Nanobody design against ParE

The target is the plasmid stabilization system protein ParE from Capnocytophaga.

Target sequence: MGKKVKVTWSAVAKIQYYDTLIFWNEHNQSNEYSKKIRAKIKEASSKLSSFPKIGKERPEDREVRQIIVLSHFSLFYRIYEINEDLTEIVIVTFWDNRNDPNKLKF

Starting nanobody, numbered sequentially along the chain: EVQLQASGGGLVQAGGSLRLSCAASGSISDVNTMAWYRQSPGKERELVAKSLKTLTEYADSVKGRFTISNDAAKNTVDLQMNSLKPEDTAVYYCNAAKKQWSDLILESNYVWGQGTQVTVSS

All structures and effects here are computed rather than measured, with each outcome resting on how a prediction model rates the interface.

What happens with glycine in place of the binder's Leu52 and isoleucine in place of its Leu106? Leu52, in CDR2, touches the target's Lys47 and Phe51; Leu106, in CDR3, pairs backbones with target Val7 and touches Ser45.

Prediction: The modelled interface deteriorates sharply, leaving no reliable binding position. Glycine removes a hydrophobic side chain and isoleucine moves a branch toward the backbone; either could be responsible.

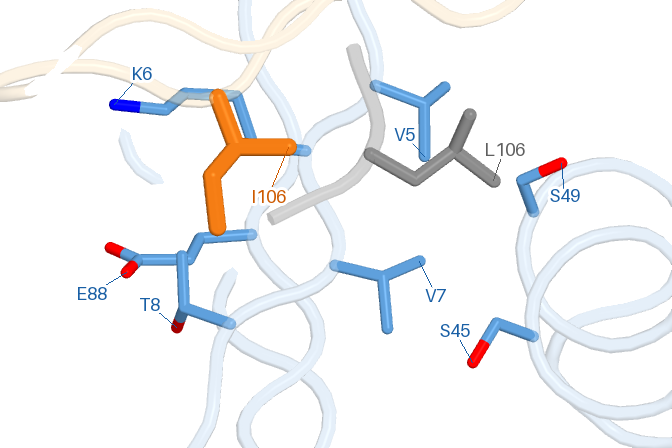
Isoleucine in place of Leu106, overlaid on the parent's pose near target Val7 and Ser45, with old side chains gray, new ones orange and target residues blue. Throughout, dashed lines are the polar contacts of just the one model drawn; some don't hold up in repeat predictions, and the text doesn't count them.

How does arginine fare in place of Leu55, a CDR2 residue resting against the target's Lys47, Phe51 and Ile54?

Prediction: Predicted affinity falls steeply, and the mutant cannot be placed with confidence. A positive charge probably suits neither this hydrophobic patch nor the neighboring lysine.

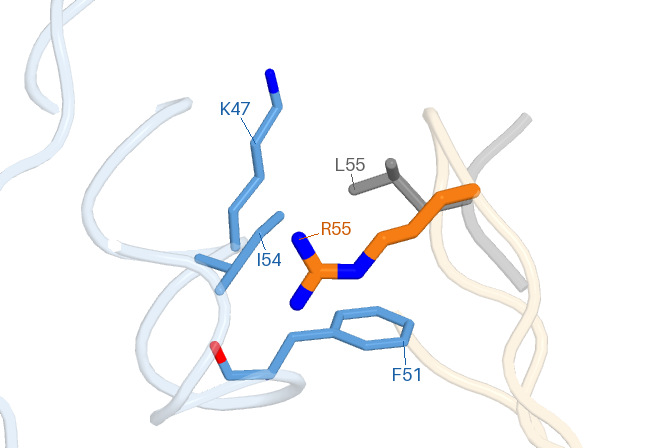
Arginine in place of Leu55, overlaid on the parent's pose beside target Lys47, Phe51 and Ile54.

What about proline in place of Leu104 and histidine in place of Asn109? In CDR3, Leu104 lies against the target's Trp9, Tyr17 and Tyr18, and Asn109 against its Lys4.

Prediction: The pair is predicted to be very harmful, with no dependable pose. Proline may distort the loop and cover the aromatic patch poorly, though histidine could contribute.

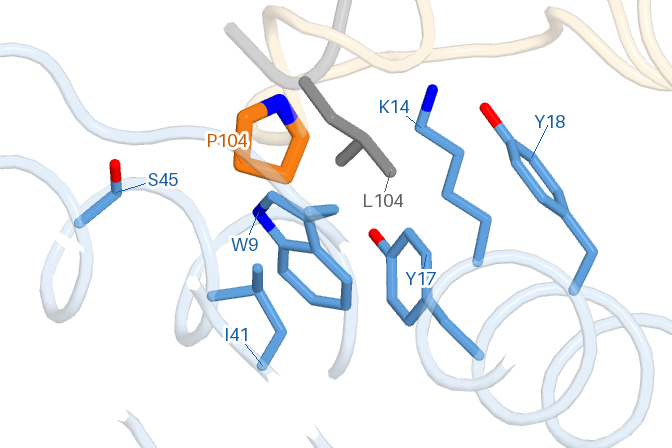
Proline in place of Leu104, near target Trp9, Tyr17 and Tyr18.

What follows from valine in place of Leu106, beside the target's Val7 and Ser45, and tyrosine in place of Asn109, beside its Lys4?

Prediction: The modelled interaction gets weaker. Both new residues keep the old partners, while binder Lys99 trades a hydrogen bond to target Ser46 for one to Ser49, and binder Ile105 reaches target Lys6. These shifts do not clearly explain the decline.

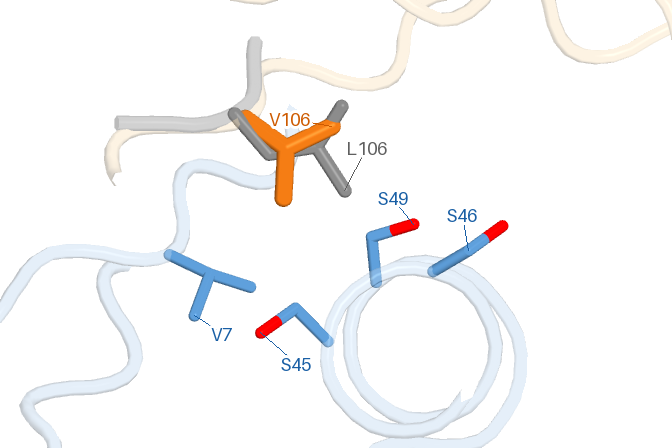
Valine in place of Leu106, near target Val7 and Ser45.

Now consider serine in place of Thr33, proline in place of Leu104, phenylalanine in place of Leu106 and glutamine in place of Glu107. Thr33, in CDR1, hydrogen-bonds to the target's Ser50, while the others touch its aromatic patch, Val7 and Lys6, respectively. How does this mutant fare?

Prediction: The modelled interface deteriorates greatly, and the binder's placement becomes uncertain. Proline is again a suspect, but the replacements cannot be separated.

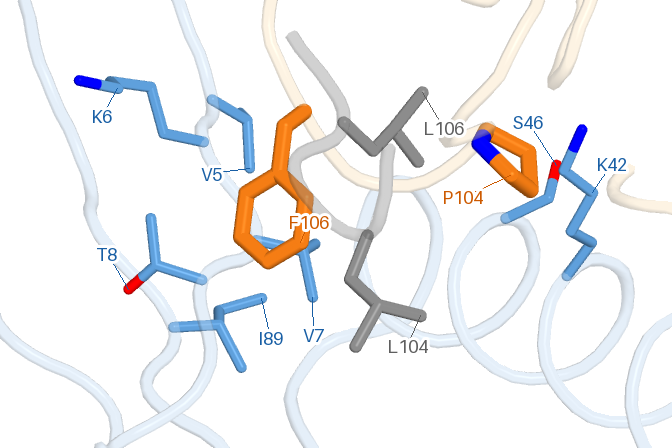
Phenylalanine in place of Leu106 and proline in place of Leu104, overlaid on the parent's pose near target Val7, Thr8 and Lys42.

What does leucine do in place of Ser108, a CDR3 residue that touches and pairs backbones with the target's Val5?

Prediction: Predicted affinity rises greatly, and this mutant becomes the parent sequence. Leucine keeps the pairing and also reaches target Ser49, probably filling space between strand and helix. Binder Asn32 gains hydrogen bonds to target Ser46 and Ser49, while binder Lys99 loses those to Ser46 and Ser50.

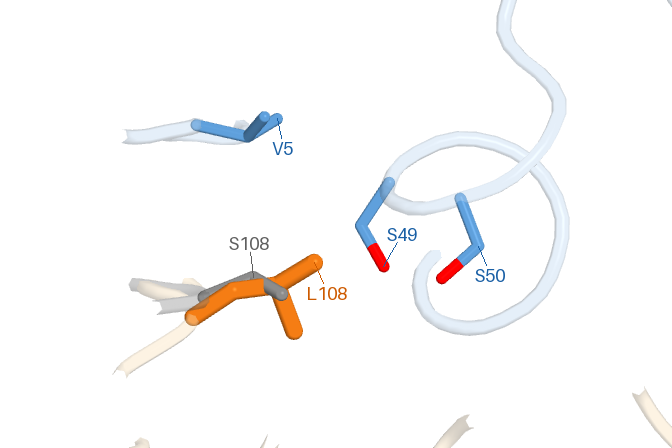
Leucine in place of Ser108, near target Val5, Ser49 and Ser50.

How does valine compare in place of Leu52, against the target's Lys47 and Phe51?

Prediction: This replacement is predicted to be very harmful, and no trustworthy pose emerges. Valine is hydrophobic but, like glycine, probably lacks the reach needed here.

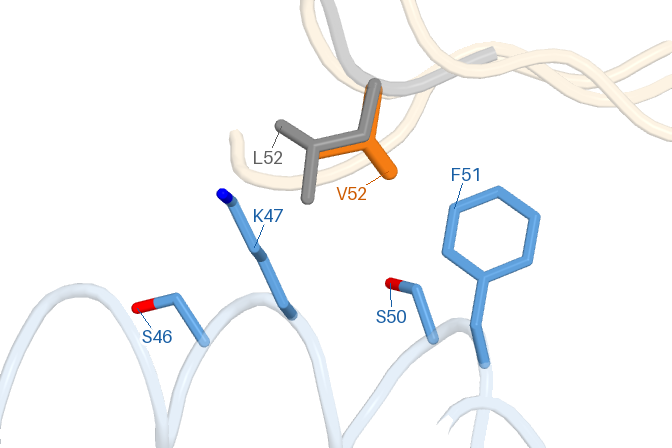
Valine in place of Leu52, near target Lys47 and Phe51.

What happens in CDR2 with arginine in place of Lys53, which has no lasting target contact, and tryptophan in place of Thr56, which grazes the target's Phe51?

Prediction: The modelled interaction gets much weaker. Arginine only brushes target Glu43, and tryptophan only brushes Phe51. Such faint contacts leave the loss unexplained.

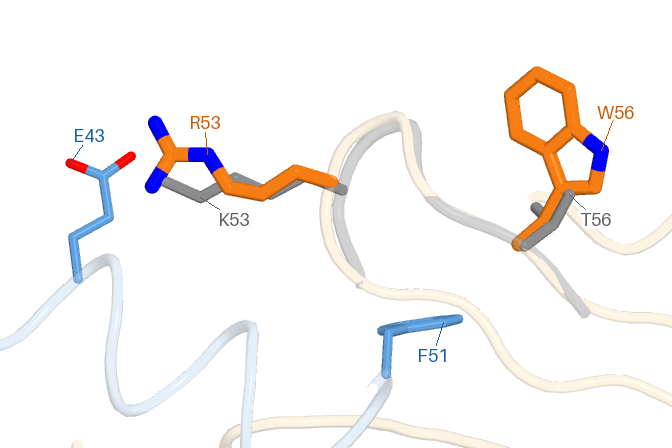
Tryptophan in place of Thr56 and arginine in place of Lys53, with target Glu43 and Phe51.

What about methionine in place of Leu52, beside the target's Lys47 and Phe51, and threonine in place of Ile105, which lies against its Lys6 and Thr8?

Prediction: The modelled interface improves, and both replacements enter the parent sequence. Methionine keeps leucine's partners and adds target Ser46. Threonine only skims the target strand, and binder Leu106 keeps its backbone pairing with Val7 but no longer nestles against it. Methionine's longer reach is a plausible cause, though it is not tested alone.

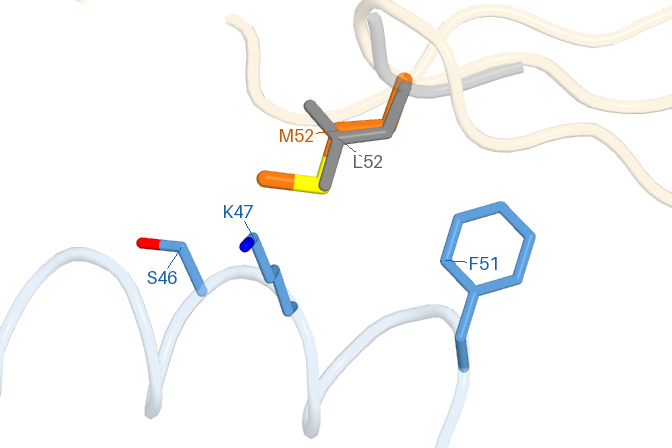
Methionine in place of Leu52, near target Ser46, Lys47 and Phe51.

Take valine in place of Thr33, methionine in place of Leu104, phenylalanine in place of Thr105 and arginine in place of Glu107. In order, the old residues bond to the target's Ser50, cover its aromatic patch, skim its strand and touch its Lys6. What results?

Prediction: Predicted affinity falls a long way, with no settled pose. Valine lacks the hydroxyl for bonding to Ser50, and arginine brings positive charge near Lys6, but neither can be singled out.

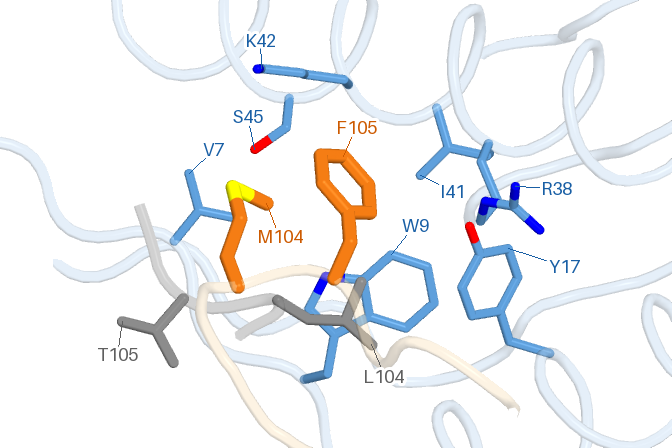
Methionine in place of Leu104 and phenylalanine in place of Thr105, near target Val7, Trp9 and Tyr17.

What follows from threonine in place of Asp103, which hydrogen-bonds to the target's Tyr18, and isoleucine in place of Leu104, on its aromatic patch?

Prediction: The pair is predicted to be harmless, and the parent sequence stays. Threonine loses the Tyr18 bond, and binder Tyr110 loses its bond to target Lys3. Isoleucine keeps the aromatic contacts and adds a backbone hydrogen bond to Trp9, which may compensate.

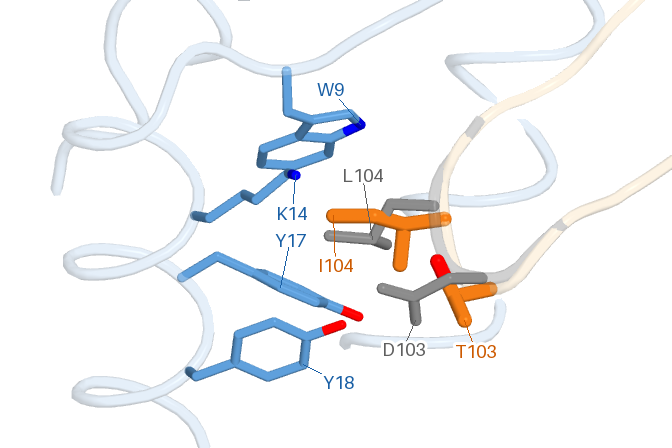
Isoleucine in place of Leu104 and threonine in place of Asp103, near target Trp9, Tyr17 and Tyr18.

What does serine alone do in place of Thr33, which touches and hydrogen-bonds to the target's Ser50?

Prediction: Predicted affinity holds steady, so Thr33 remains. Serine keeps the hydrogen bond without the snug contact, suggesting that threonine's methyl group is dispensable.

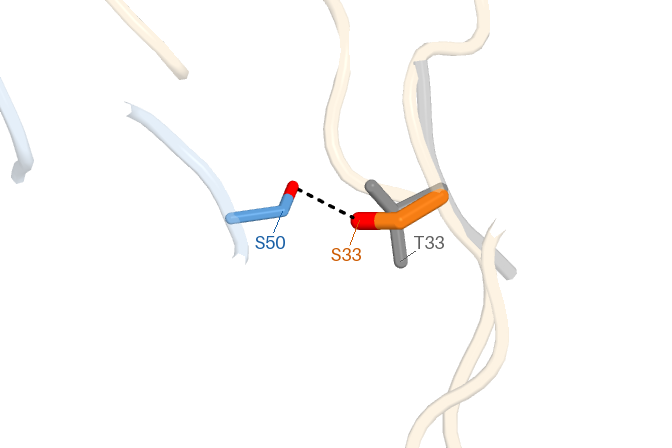
Serine in place of Thr33, beside target Ser50.

How does aspartate fare in place of Glu107, which lies along the target's Lys6?

Prediction: The modelled interaction gets far weaker. Aspartate only grazes target Val5 and Lys6, and binder Asn32 loses its close fit against target Ser46. Keeping the charge is not enough; aspartate's poor suitability for strands may unsettle this paired stretch.

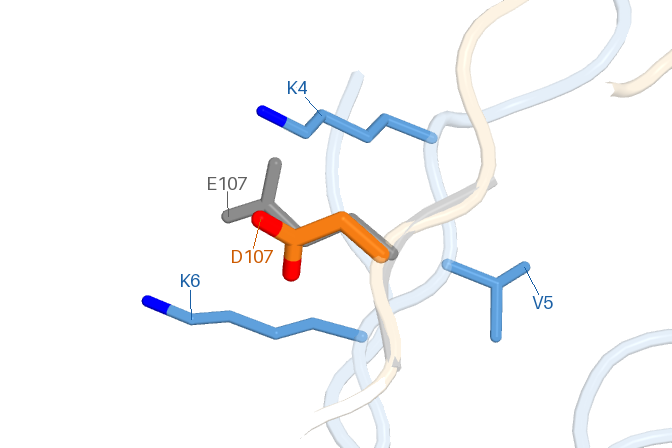
Aspartate in place of Glu107, near target Lys4, Val5 and Lys6.

Consider valine in place of Asn32, threonine in place of Leu55, alanine in place of Thr56 and asparagine in place of Tyr110. Asn32 bonds to the target's Ser46, Ser49 and Ser50; Leu55 and, faintly, Thr56 meet its Phe51; and Tyr110, in CDR3, touches its Gly2 and Lys3. What happens?

Prediction: The set is predicted to be very harmful, and the pose becomes unreliable. Losing polar bonds and hydrophobic cover together probably costs too much.

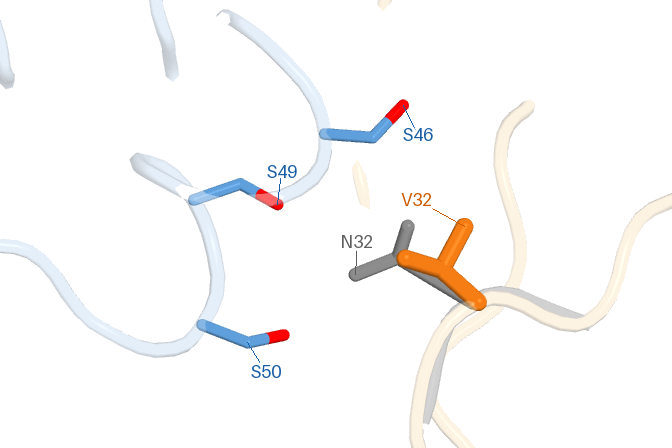
Valine in place of Asn32, overlaid on the parent's pose near target Ser46, Ser49 and Ser50.

What about tyrosine in place of Leu106, at the target's Val7 and Ser45, and leucine in place of Tyr110, which touches its Gly2 and bonds to the Lys3 backbone?

Prediction: The modelled interface deteriorates badly. Leu110 touches only Gly2. Tyr106 spreads onto target Ser46 and Ser49, while binder Asn32 loses its Ser49 bond and binder Trp101 leaves target Ser45. The ring may crowd its neighbors.

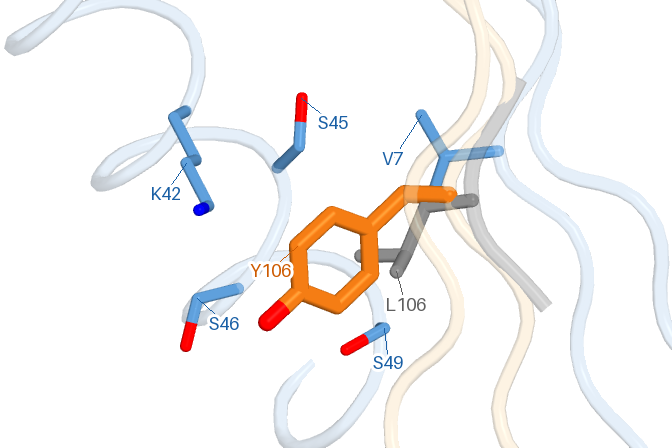
Tyrosine in place of Leu106, near target Val7, Ser45, Ser46 and Ser49.

What if tyrosine in place of Leu106 comes instead with isoleucine in place of Leu104, on the target's aromatic patch?

Prediction: Predicted affinity falls, though less steeply. Ile104 bonds to target Trp9 and trades Tyr18 for Lys14. Tyr106 adds a hydrogen bond to target Ser46, but binder Asn32 and Trp101 lose the same contacts as before. Since isoleucine was tolerated earlier, tyrosine is the likelier cause.

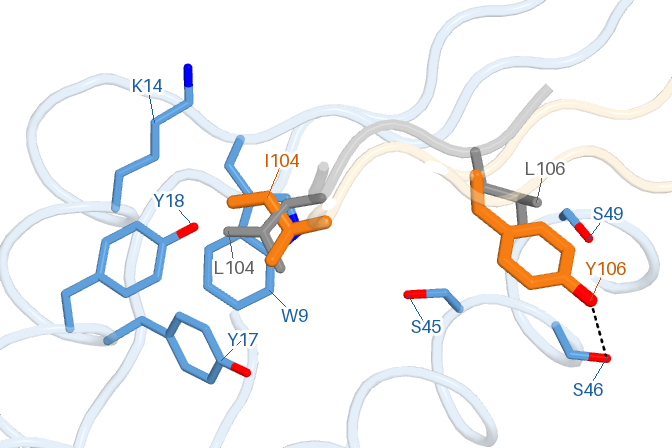
Tyrosine in place of Leu106 and isoleucine in place of Leu104, near target Trp9, Tyr17, Ser45 and Ser46.

Take glycine in place of Lys50, tyrosine in place of Thr56, phenylalanine in place of Leu104 and asparagine in place of Tyr110. Lys50, in CDR2, bonds to the target's Ser50 backbone and touches Phe51; the others meet its Phe51, aromatic patch and N-terminus, respectively. What results?

Prediction: The modelled interaction gets much weaker, with no convincing placement. Removing the lysine side chain may matter, but any of these replacements could contribute.

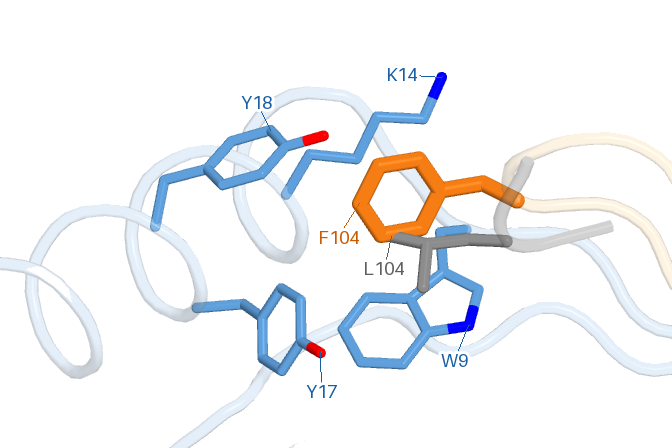
Phenylalanine in place of Leu104, near target Trp9, Tyr17 and Tyr18.

What follows from glycine in place of Lys53, leucine in place of Lys98, threonine in place of Glu107 and histidine in place of Tyr110? Neither lysine has a lasting target contact, Glu107 touches the target's Lys6, and Tyr110 meets its Gly2 and Lys3.

Prediction: The combination is predicted to be helpful and becomes the parent sequence. Thr107 touches target Lys4 as well as Lys6, His110 preserves tyrosine's contacts, and Gly53 and Leu98 stay clear of the target. Threonine's preference for strands may help, as may less positive charge near a lysine-rich surface, but neither effect is isolated.

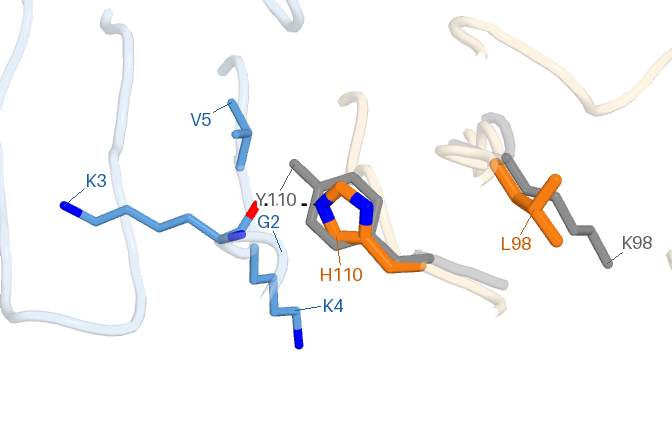
Histidine in place of Tyr110 and leucine in place of Lys98, with target Gly2, Lys3 and Lys4.

What happens with threonine in place of Ile28 and asparagine in place of Asp30, CDR1 residues without steady target contacts?

Prediction: These replacements are predicted to be harmless, probably because both positions remain off the interface. The parent sequence stays.

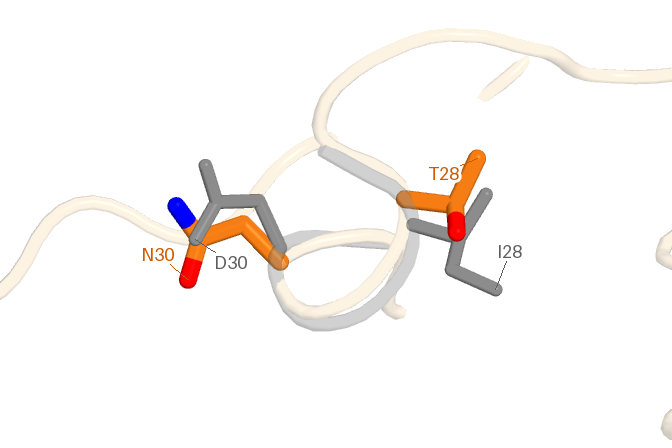
Threonine in place of Ile28 and asparagine in place of Asp30, with no target residue close enough to draw.

The best design carries Met52, Gly53, Leu98, Thr105, Thr107, Leu108 and His110. Its interface is modelled with confidence, and its predicted affinity is far above the starting nanobody's.

Final sequence: EVQLQASGGGLVQAGGSLRLSCAASGSISDVNTMAWYRQSPGKERELVAKSMGTLTEYADSVKGRFTISNDAAKNTVDLQMNSLKPEDTAVYYCNAALKQWSDLTLTLNHVWGQGTQVTVSS

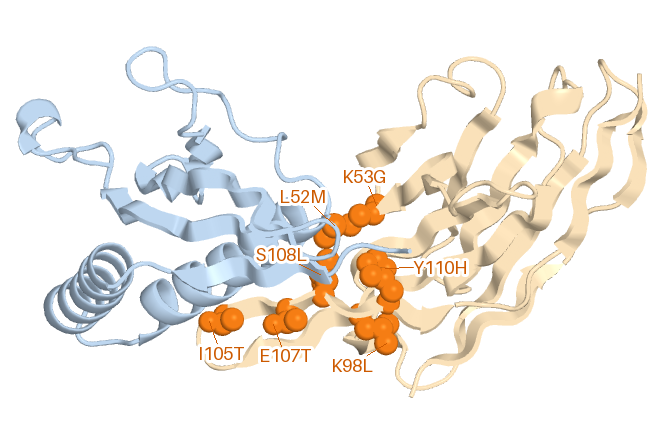
The final complex, with the target pale blue, the binder pale orange and changed side chains as orange spheres.

Against ParE, the predictions favor a CDR3 that pairs with the target's strand at Val5 and Val7, using leucines at binder positions 106 and 108. Leu108 is the clearest individual gain. Threonine or glutamate fits at 107, histidine or tyrosine at 110 bonds to the target's Lys3 backbone, and leucine or isoleucine at 104 covers its aromatic patch.

The target's helix serines are met by polar side chains: binder Asn32, a hydroxyl at 33, and Lys50. Around target Lys47 and Phe51, the predictions favor hydrophobic reach from methionine or leucine at 52 and leucine at 55.

They argue against valine at 52, arginine at 55 and aspartate at 107. Proline at 104, aromatic rings at 106 and bulky residues at 56 also look unfavorable, though each is tested only alongside other replacements.